Designing a minibinder against a GIY-YIG nuclease family protein

The target is a GIY-YIG nuclease family protein from Pseudomonadota, possibly just one domain of it: MYIGQTGALKDRLYTHEGTRDSWNRAVAVLSLTNAFTSTHVGYLEWHSIQEARKAARFRLENVNGGSRPHTPPPLEADCQEIHETASVLLATLGYTPFKPLADRSQATELLCRGPDTDAKGLYGSEGMVVLKGSVGRREVVASFGAASKAVREQLLAEKVIIEEGRYIRFTQDYQFRSPSAASGCLLGRPSNGWDDWKSADGRSLDELERRASLQLAKDN

The starting minibinder is: MKLLILPLIYDPEKDEIFLPKNITIEDLKKMGFYIPPIGDGDFEFSPEIIELIKKNKNILYAHF

This is the structural model for those sequences.
């Protein structure tokens, strides 16, 4: 994930593509009344990077966290309120980059099982957290795509996973972008994570997520 | 202050950035977004919001 600010959103996003083919999704936050000043977005960019680092839900591609901008206390308070509001709205789109990794005691633990695969995960609006100690298949099938291979190579290089005989093992909790990315990495094959992640009572993630979506709609 | 959160999609084959229009929850799941149902409807932006984006000098964004 990369966090930035711009006055020319389209041109800026094309600049990111032209330098790296590293993104296919974006979200933008703007004022409906055009009330954001450069001071607002300067503080919000810095503050959002800091909060996203604390949460550690996504790997930040921001090489420099930037310096805290000098912001008068009344404007700083306004920006903090804006950040909280934006965080709530982002969560309705399935983005929670500013929330810590899920607490195991508060989330339903899901299971992914298969050949050489025994994994536990927590599903959230931001994706799938694979829990420390989960194991997956070391060998991958021929249909294992280039993108999935790149993810495994990265996780091996960062020592997020280690190779143990015929297994891979997660040395820490790790957040995947989707349930399918997580189960695909674990199983070493193309996977529908909506079916392959199950609760202890055997209900699929697809079944559980439909129930959660209906409850959220009632509460709003 | 009223905020707009704007989801954007890049299509590398067309080299185009799309604004989601008439998108279902299932379509967003396929693209790797999940949005809790806020309503059973298409996700559409008015011409006024498109013009606001073009005129806005200060936009915060993230890409994935």
């Amino acid at each position: 994930m990369y966090i930035g600010q711009t006055g020319a959103l389209k041109d800026r996003l094309y600049t990111h593509e032209g330098t790296r083919d590293s993104w296919n999704r974006a979200v933008a936050v703007l004022s409906l009344t055009n009330a954001f000043t450069s001071t607002h977005v300067g503080y919000l960019e810095w503050h959002s990077i800091q909060e996203a680092r604390k949460a550690a839900r996504f790997r930040l591609e921001n090489v420099n966290g930037g310096s805290r901008p000098h912001t008068p206390p009344p404007l700083e308070a306004d920006c903090q309120e804006i950040h909280e509001t934006a965080s709530v709205l982002l969560a309705t789109l399935g983005y929670t980059p500013f929330k810590p990794l899920a607490d195991r005691s508060q989330a339903t633990e899901l299971l992914c099982r298969g050949p050489d695969t025994d994994a536990k995960g927590l599903y959230g609006s931001e994706g799938m957290v694979v829990l420390k100690g989960s194991v997956g298949r070391r060998e991958v099938v021929a249909s294992f795509g280039a993108a999935s291979k790149a993810v495994r190579e990265q996780l091996l290089a960062e020592k997020v996973i280690i190779e143990e005989g015929r297994y891979i093992r997660f040395t820490q909790d790790y957040q995947f972008r989707s349930p399918s990315a997580a189960s695909g990495c674990l199983l070493g094959r193309p996977s529908n994570g909506w079916d392959d992640w199950k609760s202890a009572d055997g209900r699929s993630l697809d079944e559980l997520e439909r129930r959660a979506s209906l409850q959220l709609a009632k509460d709003n | 202050m009223k905020l707009l959160i704007l989801p954007l999609i890049y299509d590398p084959e067309k080299d185009e950035i799309f604004l989601p229009k008439n998108i279902t929850i299932e379509d967003l799941k396929k693209m790797g977004f999940y949005i809790p149902p806020i309503g059973d409807g298409d996700f559409e932006f008015s011409p006024e919001i498109i013009e606001l984006i073009k005129k806005n000098k200060n936009i915060l964004y993230a890409h994935f």

All structures and effects here are computed rather than measured, with each outcome judged by comparing predicted interfaces.

1. The first design changes the binder's K to R at position 2, L to D at 6, I to L at 35 and L to K at 52. Predicted affinity is far lower than for the start, which remains the running best, and the binder cannot be placed reliably. Its first strand normally pairs with a target strand, L6 bonding to target A28 through the backbone. Aspartate is a poor strand former and may disturb that pairing, though it is not tested alone.

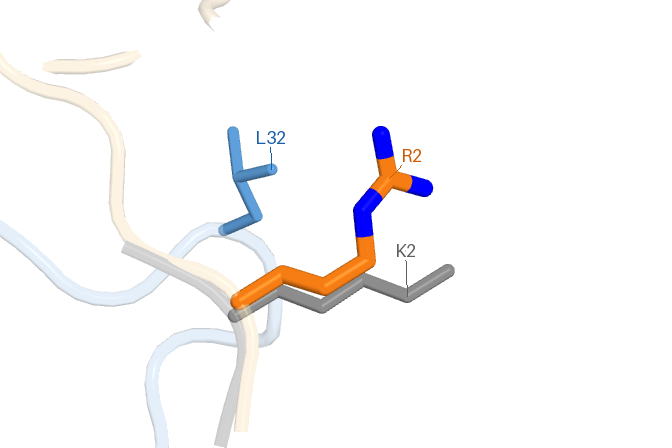
K to R at binder position 2 beside target L32, with the old side chain gray, the new one orange and the target blue. Each close-up shows one of several predicted models, with close polar atoms joined by dashes; the description keeps to bonds found in a majority of the models.

2. With L to M at position 4, I to V at 59 and F to I at 64, the modelled interaction gets much weaker. All three sit in strands that hydrogen-bond to the target's backbone, and binder F64 also rests against target M1, R25, F58 and Y95. No dependable pose emerges, so lost packing from the smaller side chains is only a plausible cause.

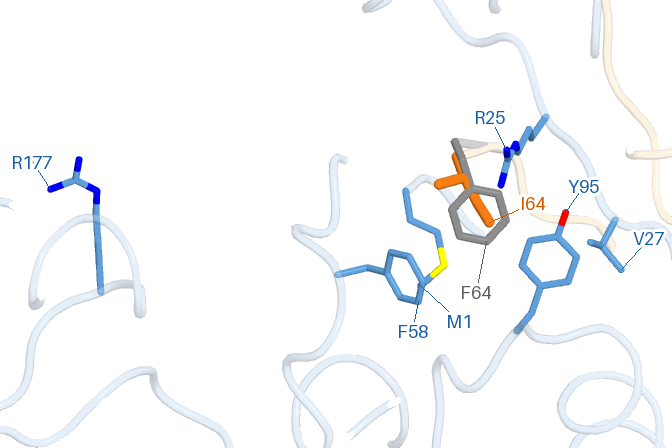
F to I at binder position 64, among target M1, R25, F58 and Y95.

3. Next come K to Y at position 2, I to K at 17, I to V at 35 and I to L at 59. This is expected to be a far weaker binder, and its placement is uncertain. Binder I17, in the second strand, ordinarily covers target L13, Y14 and W23, a greasy patch that probably suits lysine poorly.

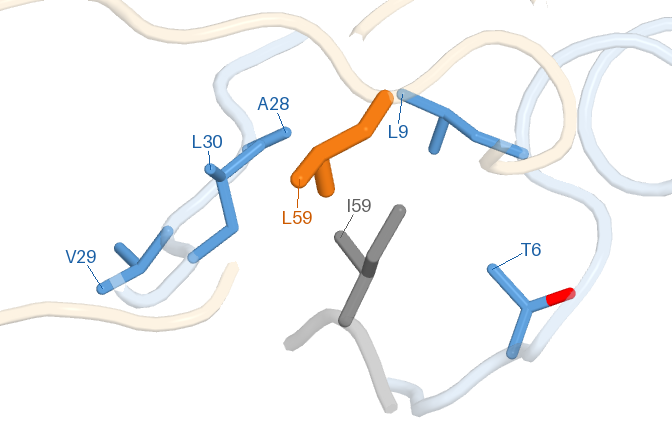
I to L at binder position 59, overlaid on the earlier pose near target T6, L9 and L30.

4. Substituting L to Y at position 3, I to Y at 5, N to Y at 58 and Y to S at 61 lowers predicted affinity sharply. The binding mode is unresolved. Binder L3 and I5 fit between target V29 and the helix carrying A86 and L89, where tyrosines may be too bulky. Serine at 61, in the third strand, could hardly replace a ring that spreads across the target's first strand and hydrogen-bonds to its R12 and H16.

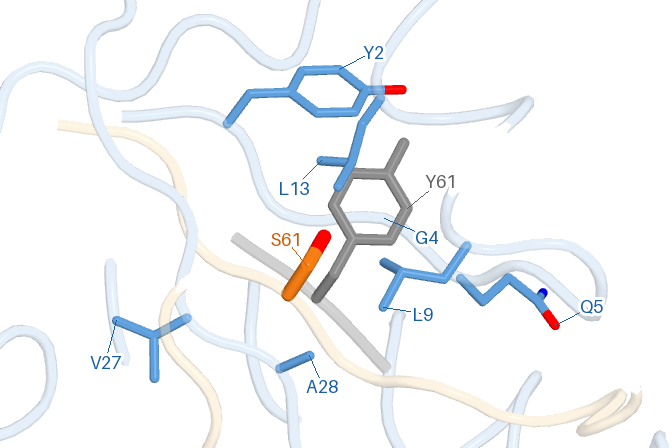
Y to S at binder position 61, with target Y2, G4, Q5, L9 and A28.

5. This design, with L to M at position 6, L to F at 8, F to L at 33 and F to V at 64, is expected to be a weaker binder. It has no trustworthy pose. The ring at the binder's C-terminus is removed again, hinting that it matters, but the changes at 6 and 8, which pair with target A28 and A26, could also be responsible.

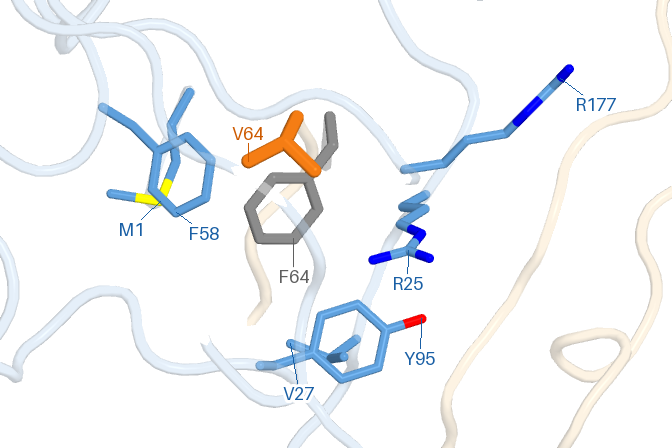
F to V at binder position 64, facing target M1, R25, F58 and Y95.

6. After L to M at position 4, I to V at 5, L to G at 8 and E to I at 16, predicted affinity is much lower. The model cannot settle on a complex. Glycine would remove the binder's packing on target A26 and may loosen the first strand, while valine offers less to target L89 and L93.

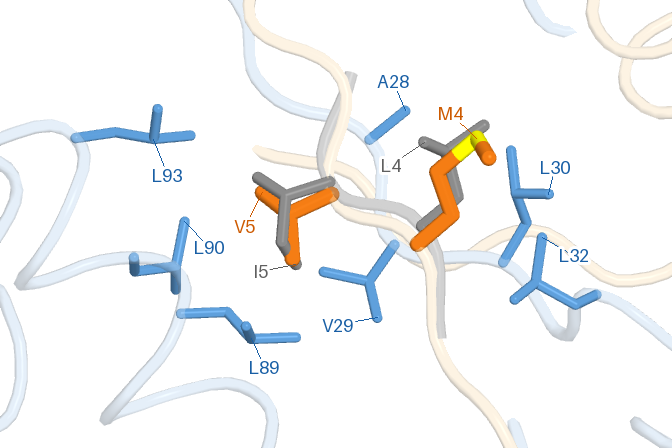
I to V at binder position 5 and L to M at 4, near target V29, L30, L32, L89 and L93.

7. The binder takes I to M at position 5 and I to Y at 53, and the modelled interaction gets weaker. Yet M5 reaches further, adding target V27, A86 and L90, and Y53, in the second helix, now lies against target L9 and L30. Binder H63 gains contact with target L13 but loses its hydrogen bond to H16. These contacts do not clearly explain the decline.

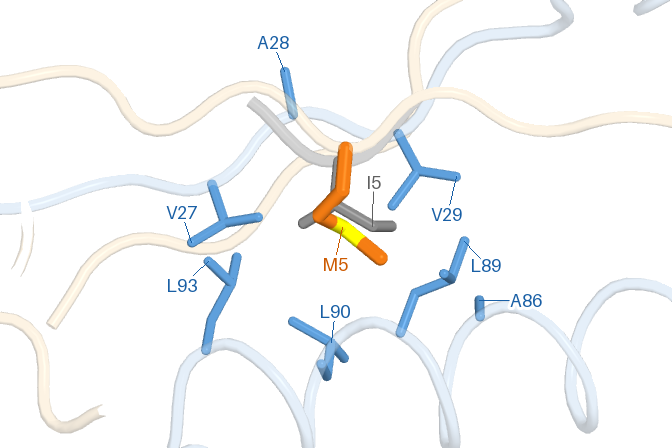
I to M at binder position 5, surrounded by target V27, V29, A86, L89, L90 and L93.

8. Combining N to D at position 22, L to I at 52 and H to I at 63 gives higher predicted affinity, and this design becomes the running best. Binder D22, in a previously unengaged loop, forms a salt bridge with target R210, although the like-charged D206 is close. I63 gives up the hydrogen bond to target H16 but keeps its backbone pairing and its packing on Y2, H16 and W23. Position 52 still touches target L32. The new ion pair may help, but it is not isolated.

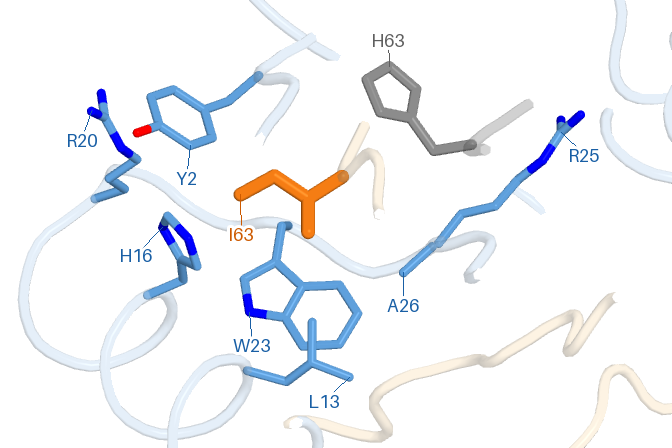
H to I at binder position 63, with the old binder overlaid on the new pose beside target Y2, H16 and W23.

9. Y to N at position 10 and E to Q at 13 yield what is expected to be a much weaker binder than the running best. No reliable pose is found. Binder Y10, in the first strand, lies against target E17, W23 and N24, and E13, in the following loop, pairs with target R189. Losing either the aromatic surface or the charge could be costly.

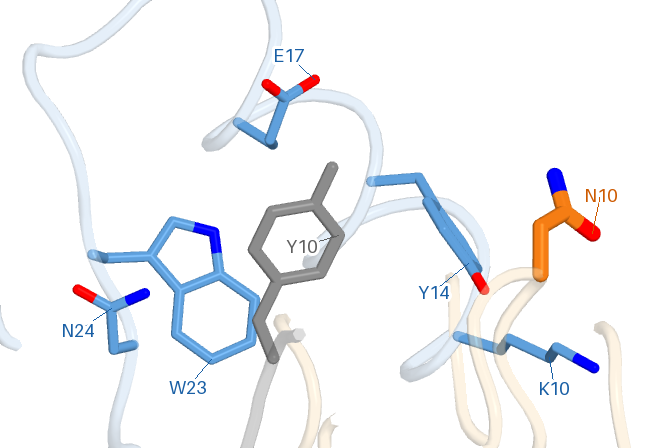
Y to N at binder position 10, superimposed on the earlier pose near target E17, W23 and N24.

10. Predicted affinity is lower with D to H at position 22, L to W at 60 and A to S at 62. Binder H22 loses the salt bridge to target R210. In the third strand, W60 trades target E45 for V29, S48, H83 and A86, and S62 hydrogen-bonds to the backbone of target Y2. The added contacts bring no net benefit, perhaps because larger or more polar side chains fit this stretch poorly.

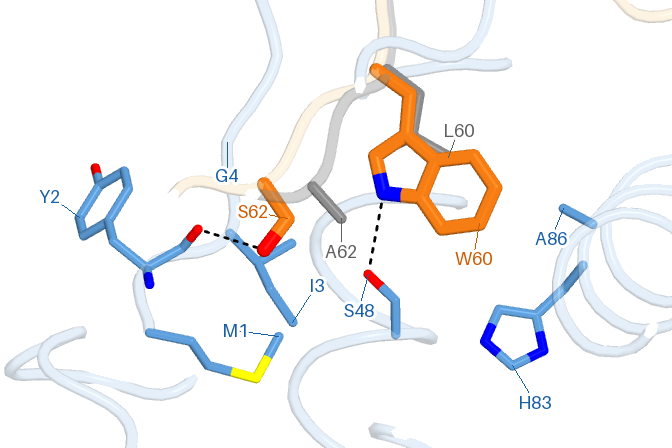
L to W at binder position 60 and A to S at 62, with target Y2, S48, H83 and A86.

11. The substitutions are D to R at position 22, E to Q at 44 and Y to D at 61. The modelled interaction gets far weaker, leaving the pose uncertain. Aspartate at binder position 61 would put a short, charged group where the ring covers target L9 and L13, and arginine at 22 could repel target R210.

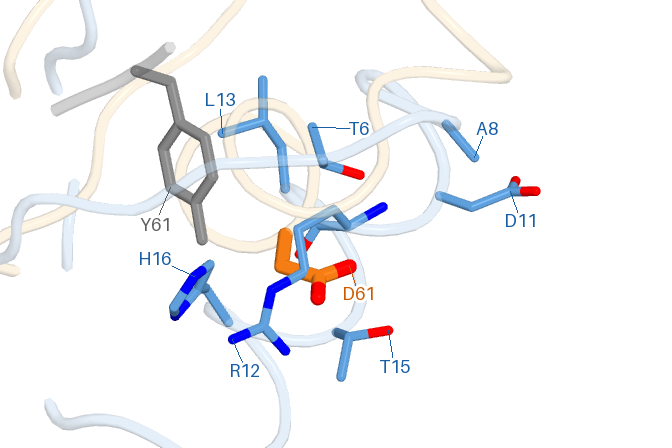
Y to D at binder position 61, laid onto the earlier pose beside target T6, R12, L13 and H16.

12. With P to K at position 12, E to K at 16, F to S at 18 and M to I at 31, the design is expected to be a stronger binder and takes over as the running best. Binder I31, in the first helix, extends from target L93 to L89 and T92, suggesting a better hydrophobic fit. K12 gives up contact with target P190, and both new lysines only graze the target, while S18 stays clear. Elsewhere, binder D22 pairs with target R25, K30 meets T92 and F43 meets K10, so the gain may be shared.

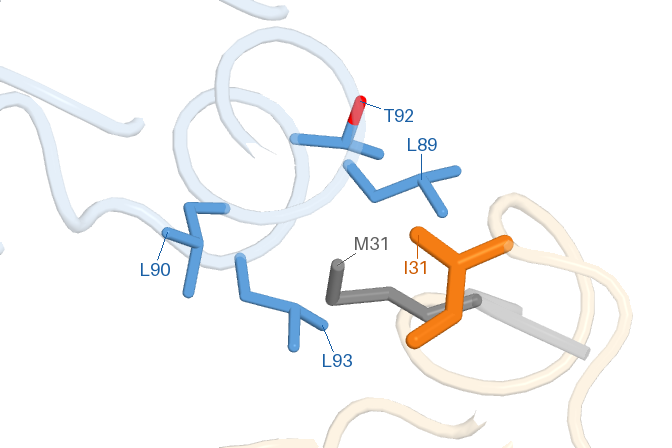
M to I at binder position 31, against target L89, T92 and L93.

13. Changing K to R at position 57, I to F at 59 and I to A at 63 lowers predicted affinity. The backbone of binder R57, in a loop, bonds to target N34, and F59 adds target G7. However, A63 no longer packs against target Y2 or H16, and binder K30 leaves T92. Alanine is probably too small here, although the other substitutions may contribute.

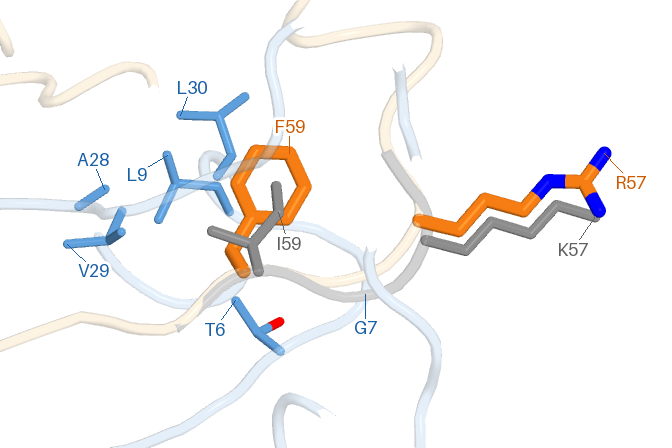
I to F at binder position 59 and K to R at 57, near target T6, G7, L9 and L30.

14. This design carries I to L at position 17, D to N at 22 and I to Y at 63. Predicted affinity is essentially unchanged, and the running best stands. Binder Y63 spreads onto target L13, R20 and N24 through A26, and bonds to the backbone of W23. Meanwhile, L17 shifts from target L13 and Y14 to K10, and N22 exchanges the salt bridge to R25 for a hydrogen bond to D206. Gains and losses may cancel.

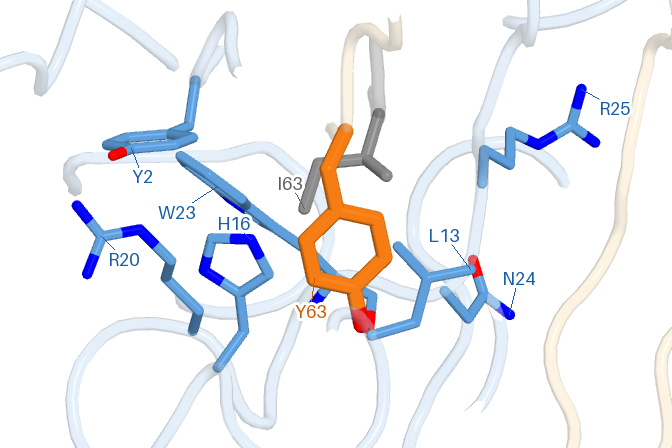
I to Y at binder position 63, among target L13, H16, R20, W23 and R25.

15. With D to R at position 15 and I to V at 49, the modelled interaction gets much stronger, making this the running best. Binder R15, in the second strand, keeps the backbone bond to target Y14 and adds a salt bridge to E17. The binder's first strand also gains packing on target N24, R25 and V27. Since V49, in the second helix, makes no lasting target contact, the charge reversal is the likelier cause, though it is not tested separately.

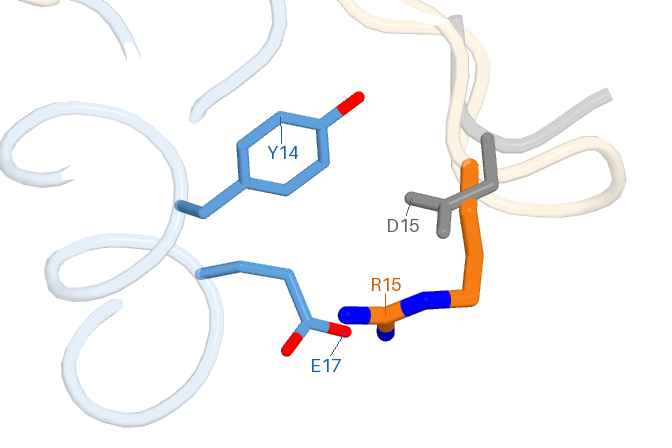
D to R at binder position 15, beside target Y14 and E17.

The best design overall carries the substitutions from designs 8, 12 and 15, and its predicted affinity is far higher than the start's: MKLLILPLIYDKEKRKISLPKDITIEDLKKIGFYIPPIGDGDFEFSPEVIEIIKKNKNILYAIF

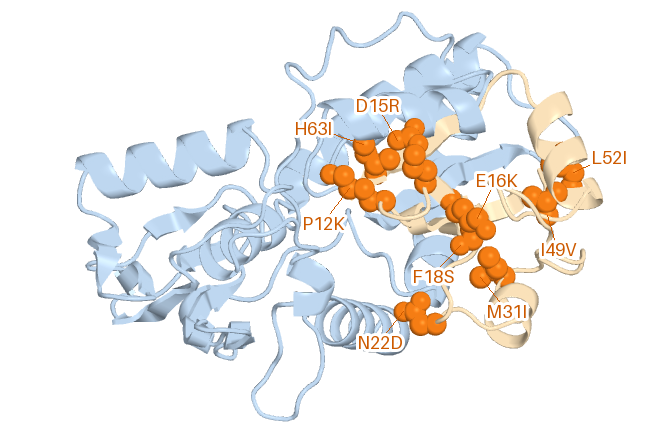
The final complex, with the target pale blue, the binder pale orange and side chains that differ from the start as orange spheres.

The predictions favor a binder that completes the target's sheet, with positions 2 to 10 pairing along target N24 to L32, and positions 59 to 64 running between that strand and target Y2 to T6. The best design keeps aliphatic side chains at binder positions 3, 4, 5, 8, 17, 59 and 60, alanine at 62, and aromatic rings at 10, 61 and 64. Position 63 appears to accept isoleucine or tyrosine against target H16 and W23.

Around this core, the predictions favor arginine at binder position 15 opposite target E17, and isoleucine at 31 against target L89, T92 and L93. Aspartate at 22 suits target R25 and R210, though asparagine may be tolerated. They argue against shrinking the aromatic anchors, putting glycine or aspartate into the first strand's pairing segment, or adding bulk simply to make more contacts. Because every design changes several residues, each single-position preference remains an inference.